Designing a minibinder against a sarcosine oxidase gamma family protein

The starting design is a 64-residue minibinder that sets strands, loops and its second helix against a sarcosine oxidase subunit gamma family protein from Steroidobacteraceae, possibly a single domain of it. All structures and binding changes here are computed predictions, not experimental observations.

Target sequence: MAEQRIDLDAHPRRAKVRLRLGMSAASEAARLGLPGTLEAKTSAEVTVLSLGPDQWLLVSDQLSSEKLVAMCANQFADVTHHAVDVSAALNCATVQGASTPALLSMGAGVDWSAKCIRTRFAAVAVVAHRHHETSFDIYYDRSLRDYLRQWLDHALRDPLLAHG

Starting design: MKIKYFKTIKELREYLKGYKGAQTTDDGYLYLKKLKEWIKLEGFLDYSEQDKEDFYELQEELNR

A model of the two together, with the target as the first chain:
Amino acid sequence: MAEQRIDLDAHPRRAKVRLRLGMSAASEAARLGLPGTLEAKTSAEVTVLSLGPDQWLLVSDQLSSEKLVAMCANQFADVTHHAVDVSAALNCATVQGASTPALLSMGAGVDWSAKCIRTRFAAVAVVAHRHHETSFDIYYDRSLRDYLRQWLDHALRDPLLAHG
Amino acid sequence: MKIKYFKTIKELREYLKGYKGAQTTDDGYLYLKKLKEWIKLEGFLDYSEQDKEDFYELQEELNR
Repeated sequence: MAEQRIDLDAHPRRAKVRLRLGMSAASEAARLGLPGTLEAKTSAEVTVLSLGPDQWLLVSDQLSSEKLVAMCANQFADVTHHAVDVSAALNCATVQGASTPALLSMGAGVDWSAKCIRTRFAAVAVVAHRHHETSFDIYYDRSLRDYLRQWLDHALRDPLLAHG
Repeated sequence: MKIKYFKTIKELREYLKGYKGAQTTDDGYLYLKKLKEWIKLEGFLDYSEQDKEDFYELQEELNR
């Protein structure tokens, strides 16, 4: 039986900044170095996750949230933008193992093959970042941790997941 | 960027009849993956909980 690992409090020091652009600038996201819809861009220090037509999440284990906000202020100085430190509001869960695709499908009927997806999982708003089909980072509102823990504990007892 | 706006889920369902491959956001956007187009439900924040759930059920149907 393949081992399934879930850590709801992964990367507790990871910096997280939400970026929104005015819609005219958002239309030129690629020229501005931002990932497109359902995509993620990873550099040595920063991963940028697409959240919608005009929003992104910047995350980093190396740079502080203050530094990320300053980088946004510099890079987008000439366009309408808003960058907000959300590090204290969002937890990161890691979901790893052979049962990951089945578990994700139990929580939402979406195409989990996208590199980045903002959706509802188990009725919780999440941002999912796909490393592999069996390895995801899932960002969720810290206030919903206990609910998500209980949901996952119940889902992992499902016979379909116990064999897969 | 071109975003198509709808006022009701009923109108959106008729527009998307037979369509597959879409993903919602939690703020009322819907991305049509094959067409590479965004849709927005106007006034989504003012929807009842049942109407918001109907929107998410549409996502399930479009990916089935």

The binder's Tyr29, Tyr31 and Trp38 cover the target's Thr37, Leu38, Gly52 and Pro53. Binder Asp26 and Asp27 form salt bridges with target Arg118, binder Lys33 with target Asp111, and binder Glu53 with target Arg120. Each mutant is built from and compared with the working design, the highest ranked up to that point. Mutations always refer to the binder.

Problem: What does p.Thr24Glu/p.Tyr56Asp do to the starting design?

Solution: The mutant ranks lower. Glu24, in strand 2, only grazes the target, as threonine did. Asp56, in helix 2, gains a salt bridge to target Arg120, but binder Glu53 loses its bridge to that arginine and binder Asp27 its bridge to target Arg118. The added acids may compete with existing partners.

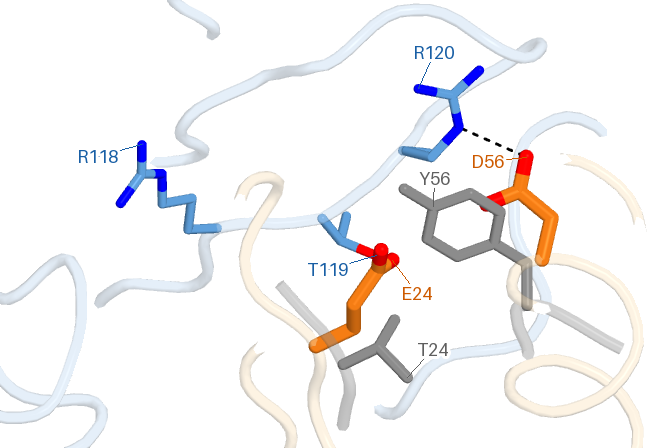
The p.Thr24Glu/p.Tyr56Asp mutations beside target Arg118, Thr119 and Arg120, with old side chains gray, new ones orange and target residues blue. The close-ups each come from a single predicted structure, whose polar contacts are dashed; a bond that most other predictions lack is treated as absent in the text.

Problem: How does p.Asp26Asn/p.Lys33Ile/p.Gln59Asp fare?

Solution: Predicted binding is reduced. Neutralizing loop positions 26 and 33 removes their salt bridges to target Arg118 and Asp111, although Asn26 still rests against target Ala125. The shorter Asp59 hardly reaches target Val110. Any of these losses could contribute.

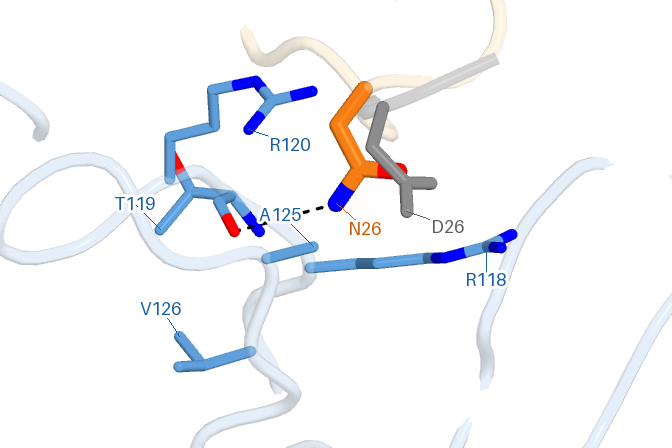
The p.Asp26Asn mutation near target Arg118 and Ala125.

Problem: What is the effect of p.Met1Tyr/p.Gln23Glu/p.Asn63Tyr?

Solution: It is predicted to be harmful. Tyr1 lies against target Ala26, Ser27 and Pro53 but loses the backbone hydrogen bond to Ser27, while Tyr63 settles against target Gly109 and Val110. In strand 2, Glu23 gives up glutamine's hydrogen bond to the backbone of target Asp111 and brings a negative charge near that acid. Repulsion may outweigh the added packing.

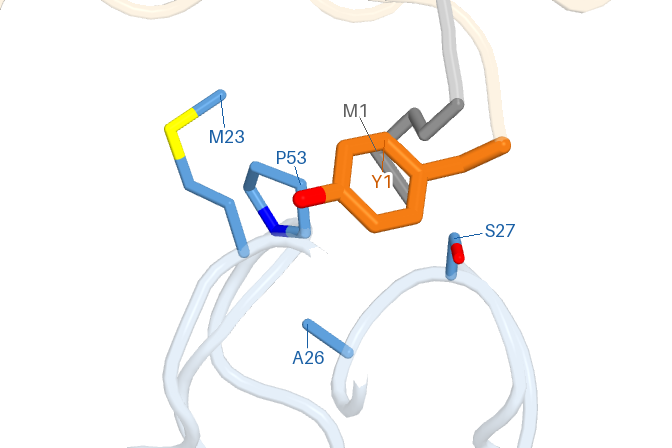
The p.Met1Tyr mutation with target Met23, Ala26, Ser27 and Pro53.

Problem: Where does p.Ile3His/p.Gln23Glu/p.Glu60Ala rank?

Solution: It ranks worse. Binder residue 3 moves from target Met23 to Pro53, and Ala60 gives up a marginal contact with target Gly109. Glu23 touches target Leu38 but loses both Ile117 and the hydrogen bond to Asp111. Glutamate's inability to donate that bond is a plausible factor.

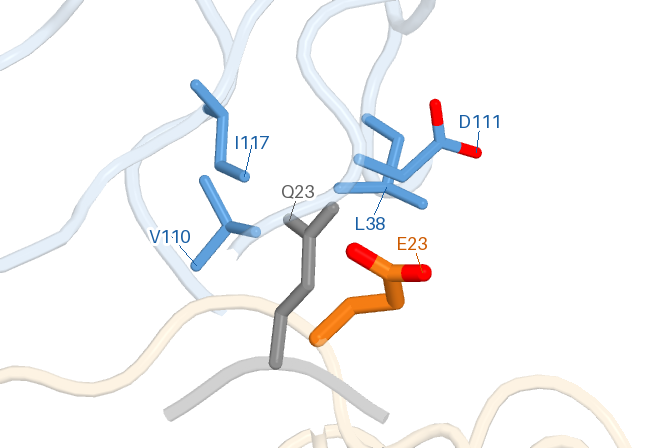
The p.Gln23Glu mutation among target Leu38, Val110, Asp111 and Ile117.

Problem: What happens with p.Gln23Lys/p.Asp27Pro/p.Trp38Tyr?

Solution: The mutant ranks far lower. It cannot be placed reliably on the target, so its contacts are unknown. The replaced residues supplied a hydrogen bond to target Asp111, a salt bridge to Arg118 and a broad ring over Thr37, Gly52 and Pro53. Which change matters most is unresolved.

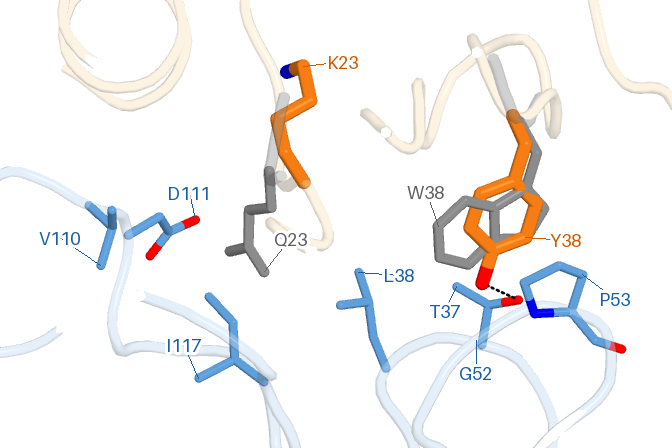
The p.Trp38Tyr and p.Gln23Lys mutations with target Thr37, Gly52, Pro53 and Asp111.

Problem: Does p.Glu37Gln change anything?

Solution: Predicted binding is essentially unchanged. This strand 4 position stays off the target as either acid or amide. Elsewhere, binder Thr24 gains a hydrogen bond to target Thr119 and binder Met1 loses its packing against target Ser27. The mutation is not kept.

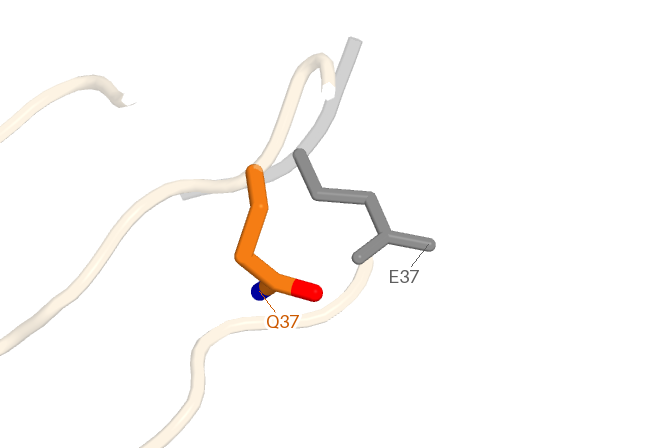
The p.Glu37Gln mutation, with no target residue near enough to draw.

Problem: How does p.Ile3Val/p.Gln23Leu/p.Leu41Ile compare?

Solution: It ranks higher and becomes the working design. Leu23 trades the hydrogen bond to target Asp111 for nonpolar contact with Val110, Ile117 and Thr119. Val3 shifts from target Met23 to Pro53, and Ile41 stays outside the interface. In helix 2, Gln59 gains a hydrogen bond to the backbone of target Arg120 and Asn63 meets target Val110, while Glu53 loses its salt bridge. The new packing may help, but no single mutation can be credited.

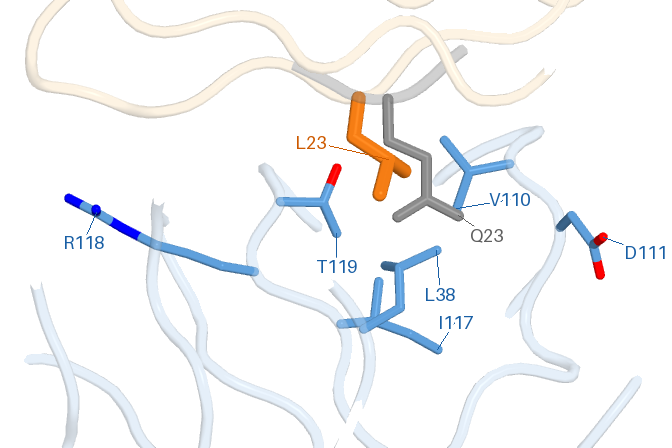
The p.Gln23Leu mutation near target Val110, Ile117 and Thr119.

Problem: What follows from the charge reversal p.Lys34Glu?

Solution: It is predicted to be helpful and is carried forward. Neither side chain at this loop position makes lasting contact with the target, so contacts do not explain the gain. Longer-range electrostatics or an effect on the loop itself is possible.

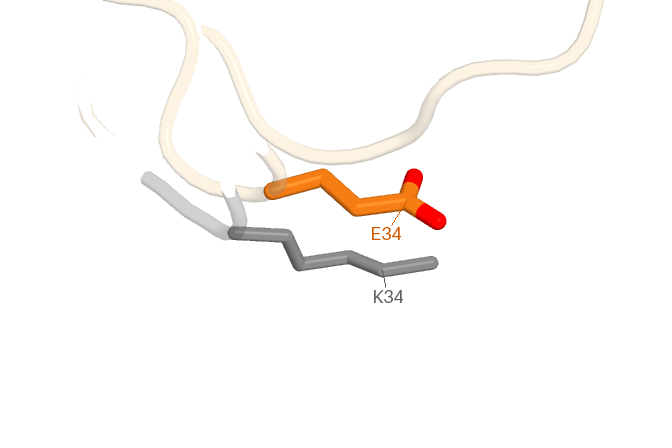
The p.Lys34Glu mutation, with no target residue close enough to show.

Problem: What comes of p.Thr24Val/p.Glu37Gln/p.Tyr47Phe?

Solution: Predicted binding is improved, and all three mutations join the working design. Threonine only skimmed target Arg118, Thr119 and Arg120, whereas the similarly shaped, nonpolar Val24 nestles against Arg120. Gln37 and Phe47 do not engage the target. Valine is the likeliest contributor, though it is not tested alone.

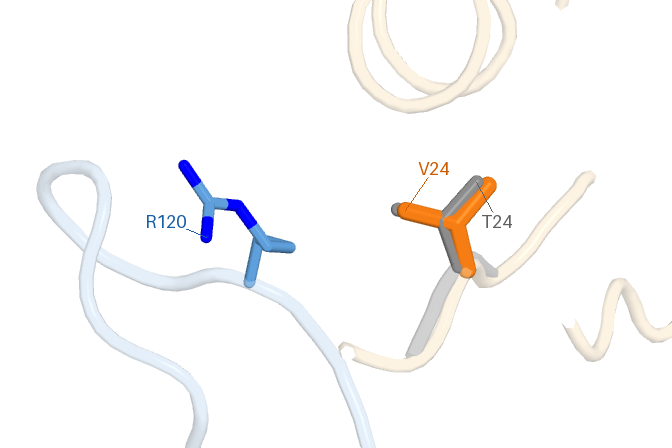
The p.Thr24Val mutation beside target Arg120.

Problem: Does p.Glu60Asp matter?

Solution: It is predicted to be harmless, with no clear gain, and is not adopted. The mutation shortens a helix 2 side chain while keeping its charge, and neither version holds on to the target.

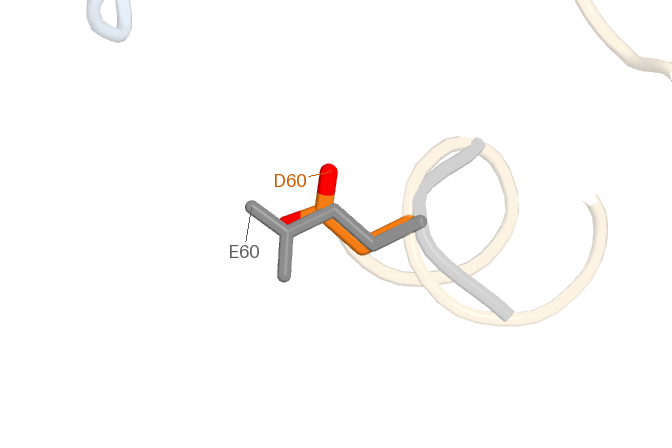
The p.Glu60Asp mutation, with no target residue within drawing range.

Problem: What does p.Val24Leu/p.Asp27Ala do?

Solution: It is predicted to weaken binding greatly. Ala27 can make neither the salt bridge to target Arg118 nor the hydrogen bond to target Gln55 that aspartate provides in the working design. Leu24 gains a backbone hydrogen bond to target Thr119 but loses valine's fit against Arg120. Binder Gln59 also lets go of that arginine's backbone. Both mutations may be costly.

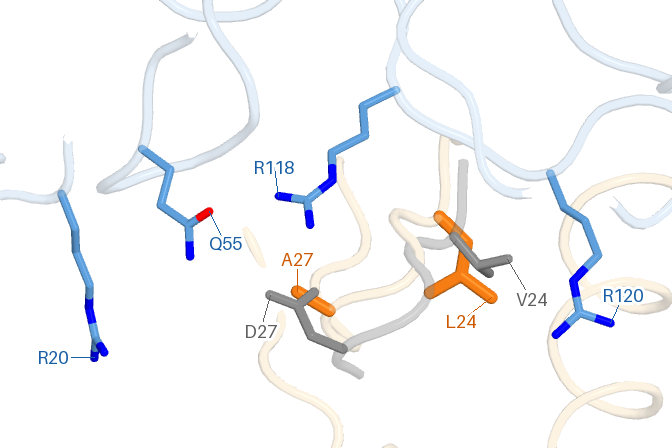
The p.Val24Leu/p.Asp27Ala mutations with target Gln55, Arg118 and Arg120.

Problem: How does p.Leu23Arg/p.Tyr29Phe/p.Glu53Arg rank?

Solution: It ranks much worse, and no dependable bound arrangement emerges. Leu23 had filled a largely nonpolar patch, Tyr29 had rested against target Pro53, and binder Glu53 had brushed target Arg120. Adding arginines near a target surface that already carries Arg118 and Arg120 could be unfavorable, but this remains conjecture.

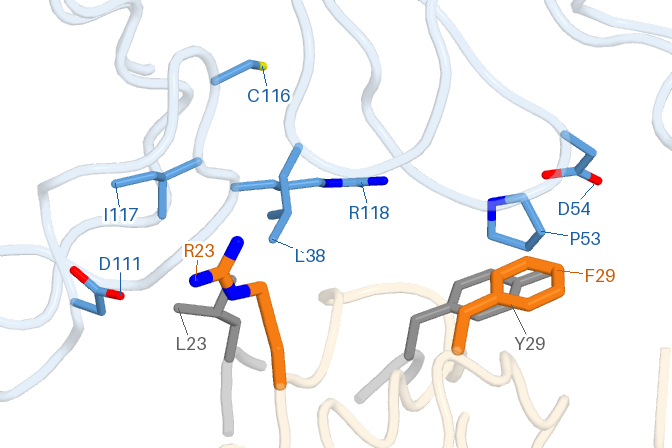
The p.Leu23Arg and p.Tyr29Phe mutations with target Pro53, Asp111, Ile117 and Arg118.

Problem: What is the result of p.Val24Met?

Solution: Predicted binding is sharply reduced. Methionine makes only glancing contact with target Arg118, Thr119 and Arg120, and binder Gln59 again loses its hydrogen bond to the Arg120 backbone. This mutation acts alone, so being nonpolar is evidently not enough here. Valine's compact, branched shape probably suits the strand and the available space.

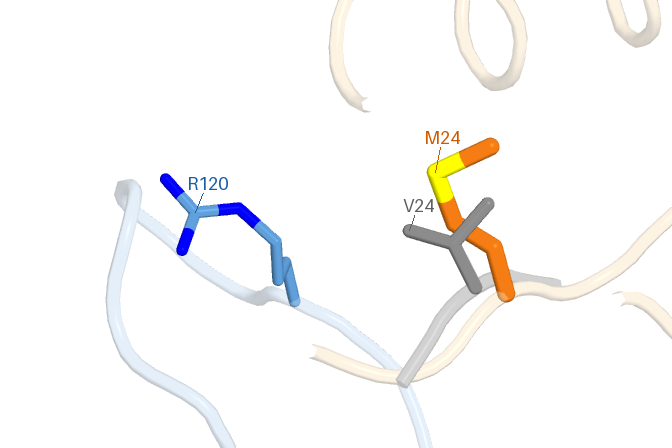
The p.Val24Met mutation beside target Arg120.

Problem: What about p.Asp27Ser/p.Lys33Met?

Solution: This mutant ranks far lower. Ser27 is too short and uncharged to reproduce aspartate's bonds to target Gln55 and Arg118. Met33 exchanges the salt bridge to target Asp111 for contact with Leu38. Binder Val3, Leu23 and Val24 also slip from target Pro53, Val110 and Arg120, respectively, suggesting a wider shift of the interface.

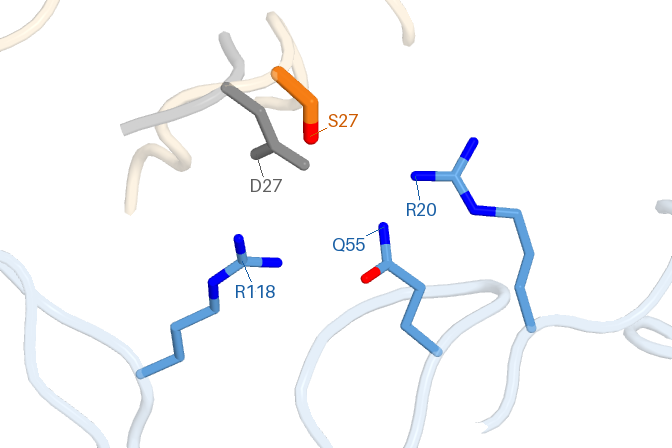
The p.Asp27Ser mutation near target Arg20, Gln55 and Arg118.

Problem: How does p.Leu32Asn/p.Lys33Tyr/p.Glu60Asp perform?

Solution: It ranks about level, and the working design stays. Tyr33 gives up the salt bridge to target Asp111 and leans against target Leu38, which binder Tyr31 releases. Asn32 and Asp60 remain off the target. The Lys33 bridge therefore looks replaceable, which points toward Asp27 as the larger loss in the previous mutant.

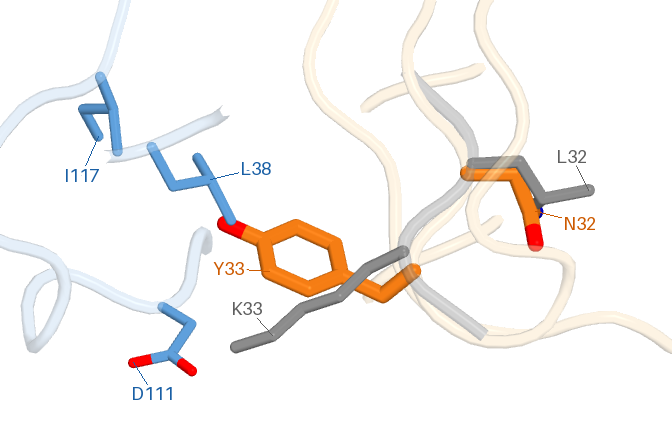
The p.Lys33Tyr and p.Leu32Asn mutations with target Leu38, Asp111 and Ile117.

Problem: What does p.Leu32Ser/p.Leu45Glu/p.Glu60Asp bring?

Solution: Predicted binding stays about the same, and the mutations are set aside. These positions, in strand 3, a loop and helix 2, have no persistent target contact before or after, which is consistent with their tolerance.

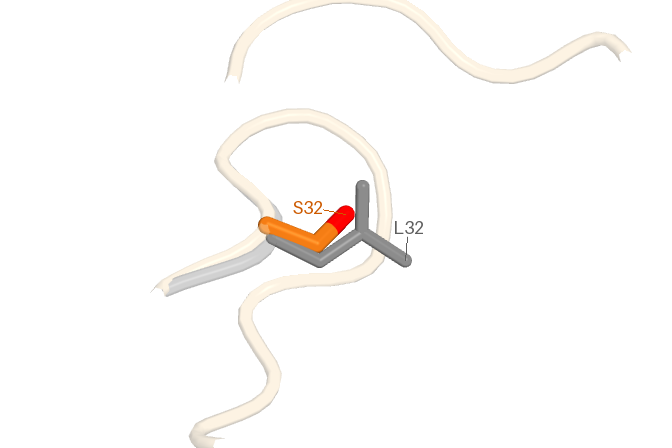
The p.Leu32Ser mutation, with no target residue near enough to appear.

Problem: What is predicted for p.Lys10Glu/p.Leu45Glu?

Solution: The pair is predicted to be very harmful. Neither position engages the target, yet binder Val3 leaves target Pro53 and binder Tyr31 leaves target Leu38, while binder Met1 picks up target Met23. Since Glu45 was tolerated in the previous mutant, suspicion falls on the charge reversal in helix 1 or on the combination. Direct contacts offer no mechanism.

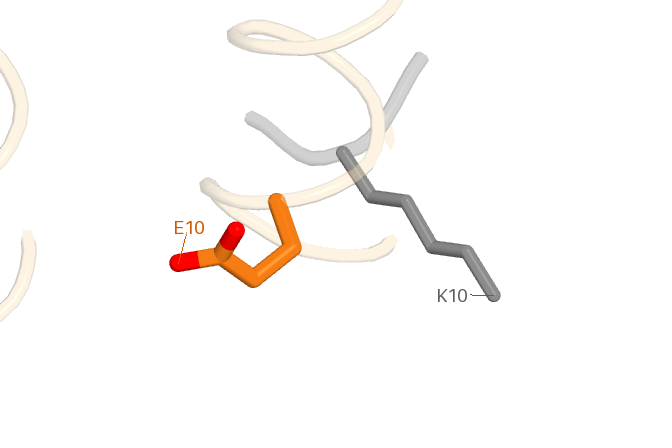
The p.Lys10Glu mutation, with no target residue close enough to draw.

Problem: What is the outcome of p.Leu23Gln/p.Leu45Glu?

Solution: The mutant ranks better and becomes the working design. The restored Gln23 keeps contact with target Thr119 but leaves Val110 and Ile117, without recovering its original hydrogen bond. Binder Lys33 now lies against target Asp111 as well as bridging to it, and Glu45 stays off the interface. These contacts do not readily explain the gain, but they show that leucine's broader packing is not required.

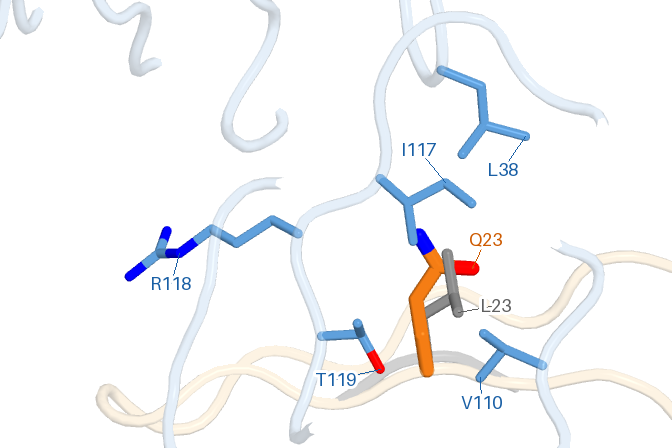
The p.Leu23Gln mutation with target Val110, Ile117 and Thr119.

Problem: How does p.Gln23Met/p.Tyr29Gln/p.Tyr56Phe turn out?

Solution: It is predicted to weaken binding severely. Binder Met23 moves from target Thr119 to Leu38 and Arg118. Gln29 and Phe56 still meet target Pro53 and Arg120, respectively, but one lacks its ring and the other its hydroxyl. Although binder Glu53 regains its salt bridge, Val3 and Val24 lose their packing and Asp27 its hydrogen bond to target Gln55. The damage appears distributed and cannot be assigned to one mutation.

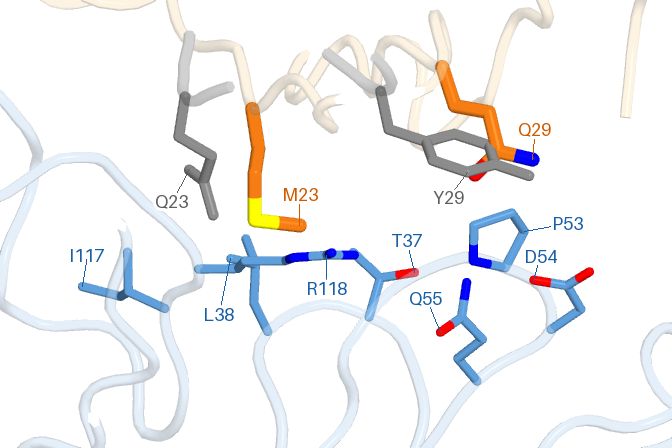
The p.Gln23Met and p.Tyr29Gln mutations with target Leu38, Pro53, Gln55 and Arg118.

The best design overall is the one left by p.Leu23Gln/p.Leu45Glu. It ranks far higher than the start, has a confidently predicted interface, and differs from the start by p.Ile3Val/p.Thr24Val/p.Lys34Glu/p.Glu37Gln/p.Leu41Ile/p.Leu45Glu/p.Tyr47Phe.

Final design: MKVKYFKTIKELREYLKGYKGAQVTDDGYLYLKELKQWIKIEGFEDFSEQDKEDFYELQEELNR

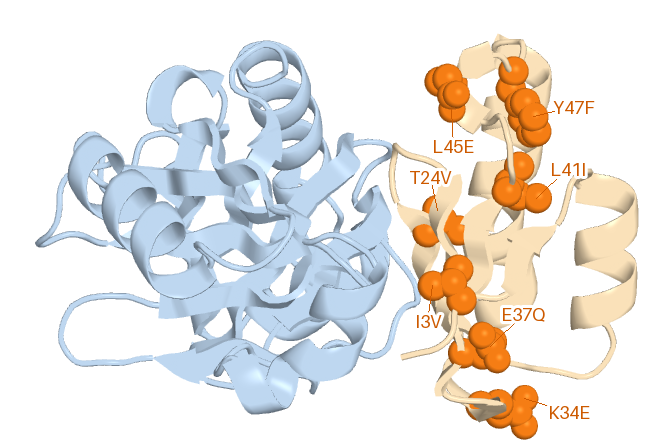
The whole final complex, with the target pale blue, the binder pale orange and side chains that differ from the start as orange spheres.

For this target, the predictions favor aspartates at binder positions 26 and 27, facing target Arg118, with Asp27 also bonding to target Gln55. They favor a compact valine at position 24 against target Arg120, supported by binder Tyr56 and by Gln59, whose amide bonds to target Thr119 and the Arg120 backbone. The binder's aromatic Tyr29, Tyr31 and Trp38 cover the target patch from Thr37 and Leu38 to Gly52 and Pro53 in every working design, though none is tested alone. Binder position 23 accommodates glutamine or leucine, and position 33 can offer lysine to target Asp111 or tyrosine to target Leu38. Away from the interface, glutamate is favored over lysine at binder position 34.

The predictions argue against longer side chains at binder position 24 and against removing the acid at 27. With less certainty, because other mutations came along each time, they also discourage charged residues or methionine at 23 and the replacement of Lys10 by glutamate.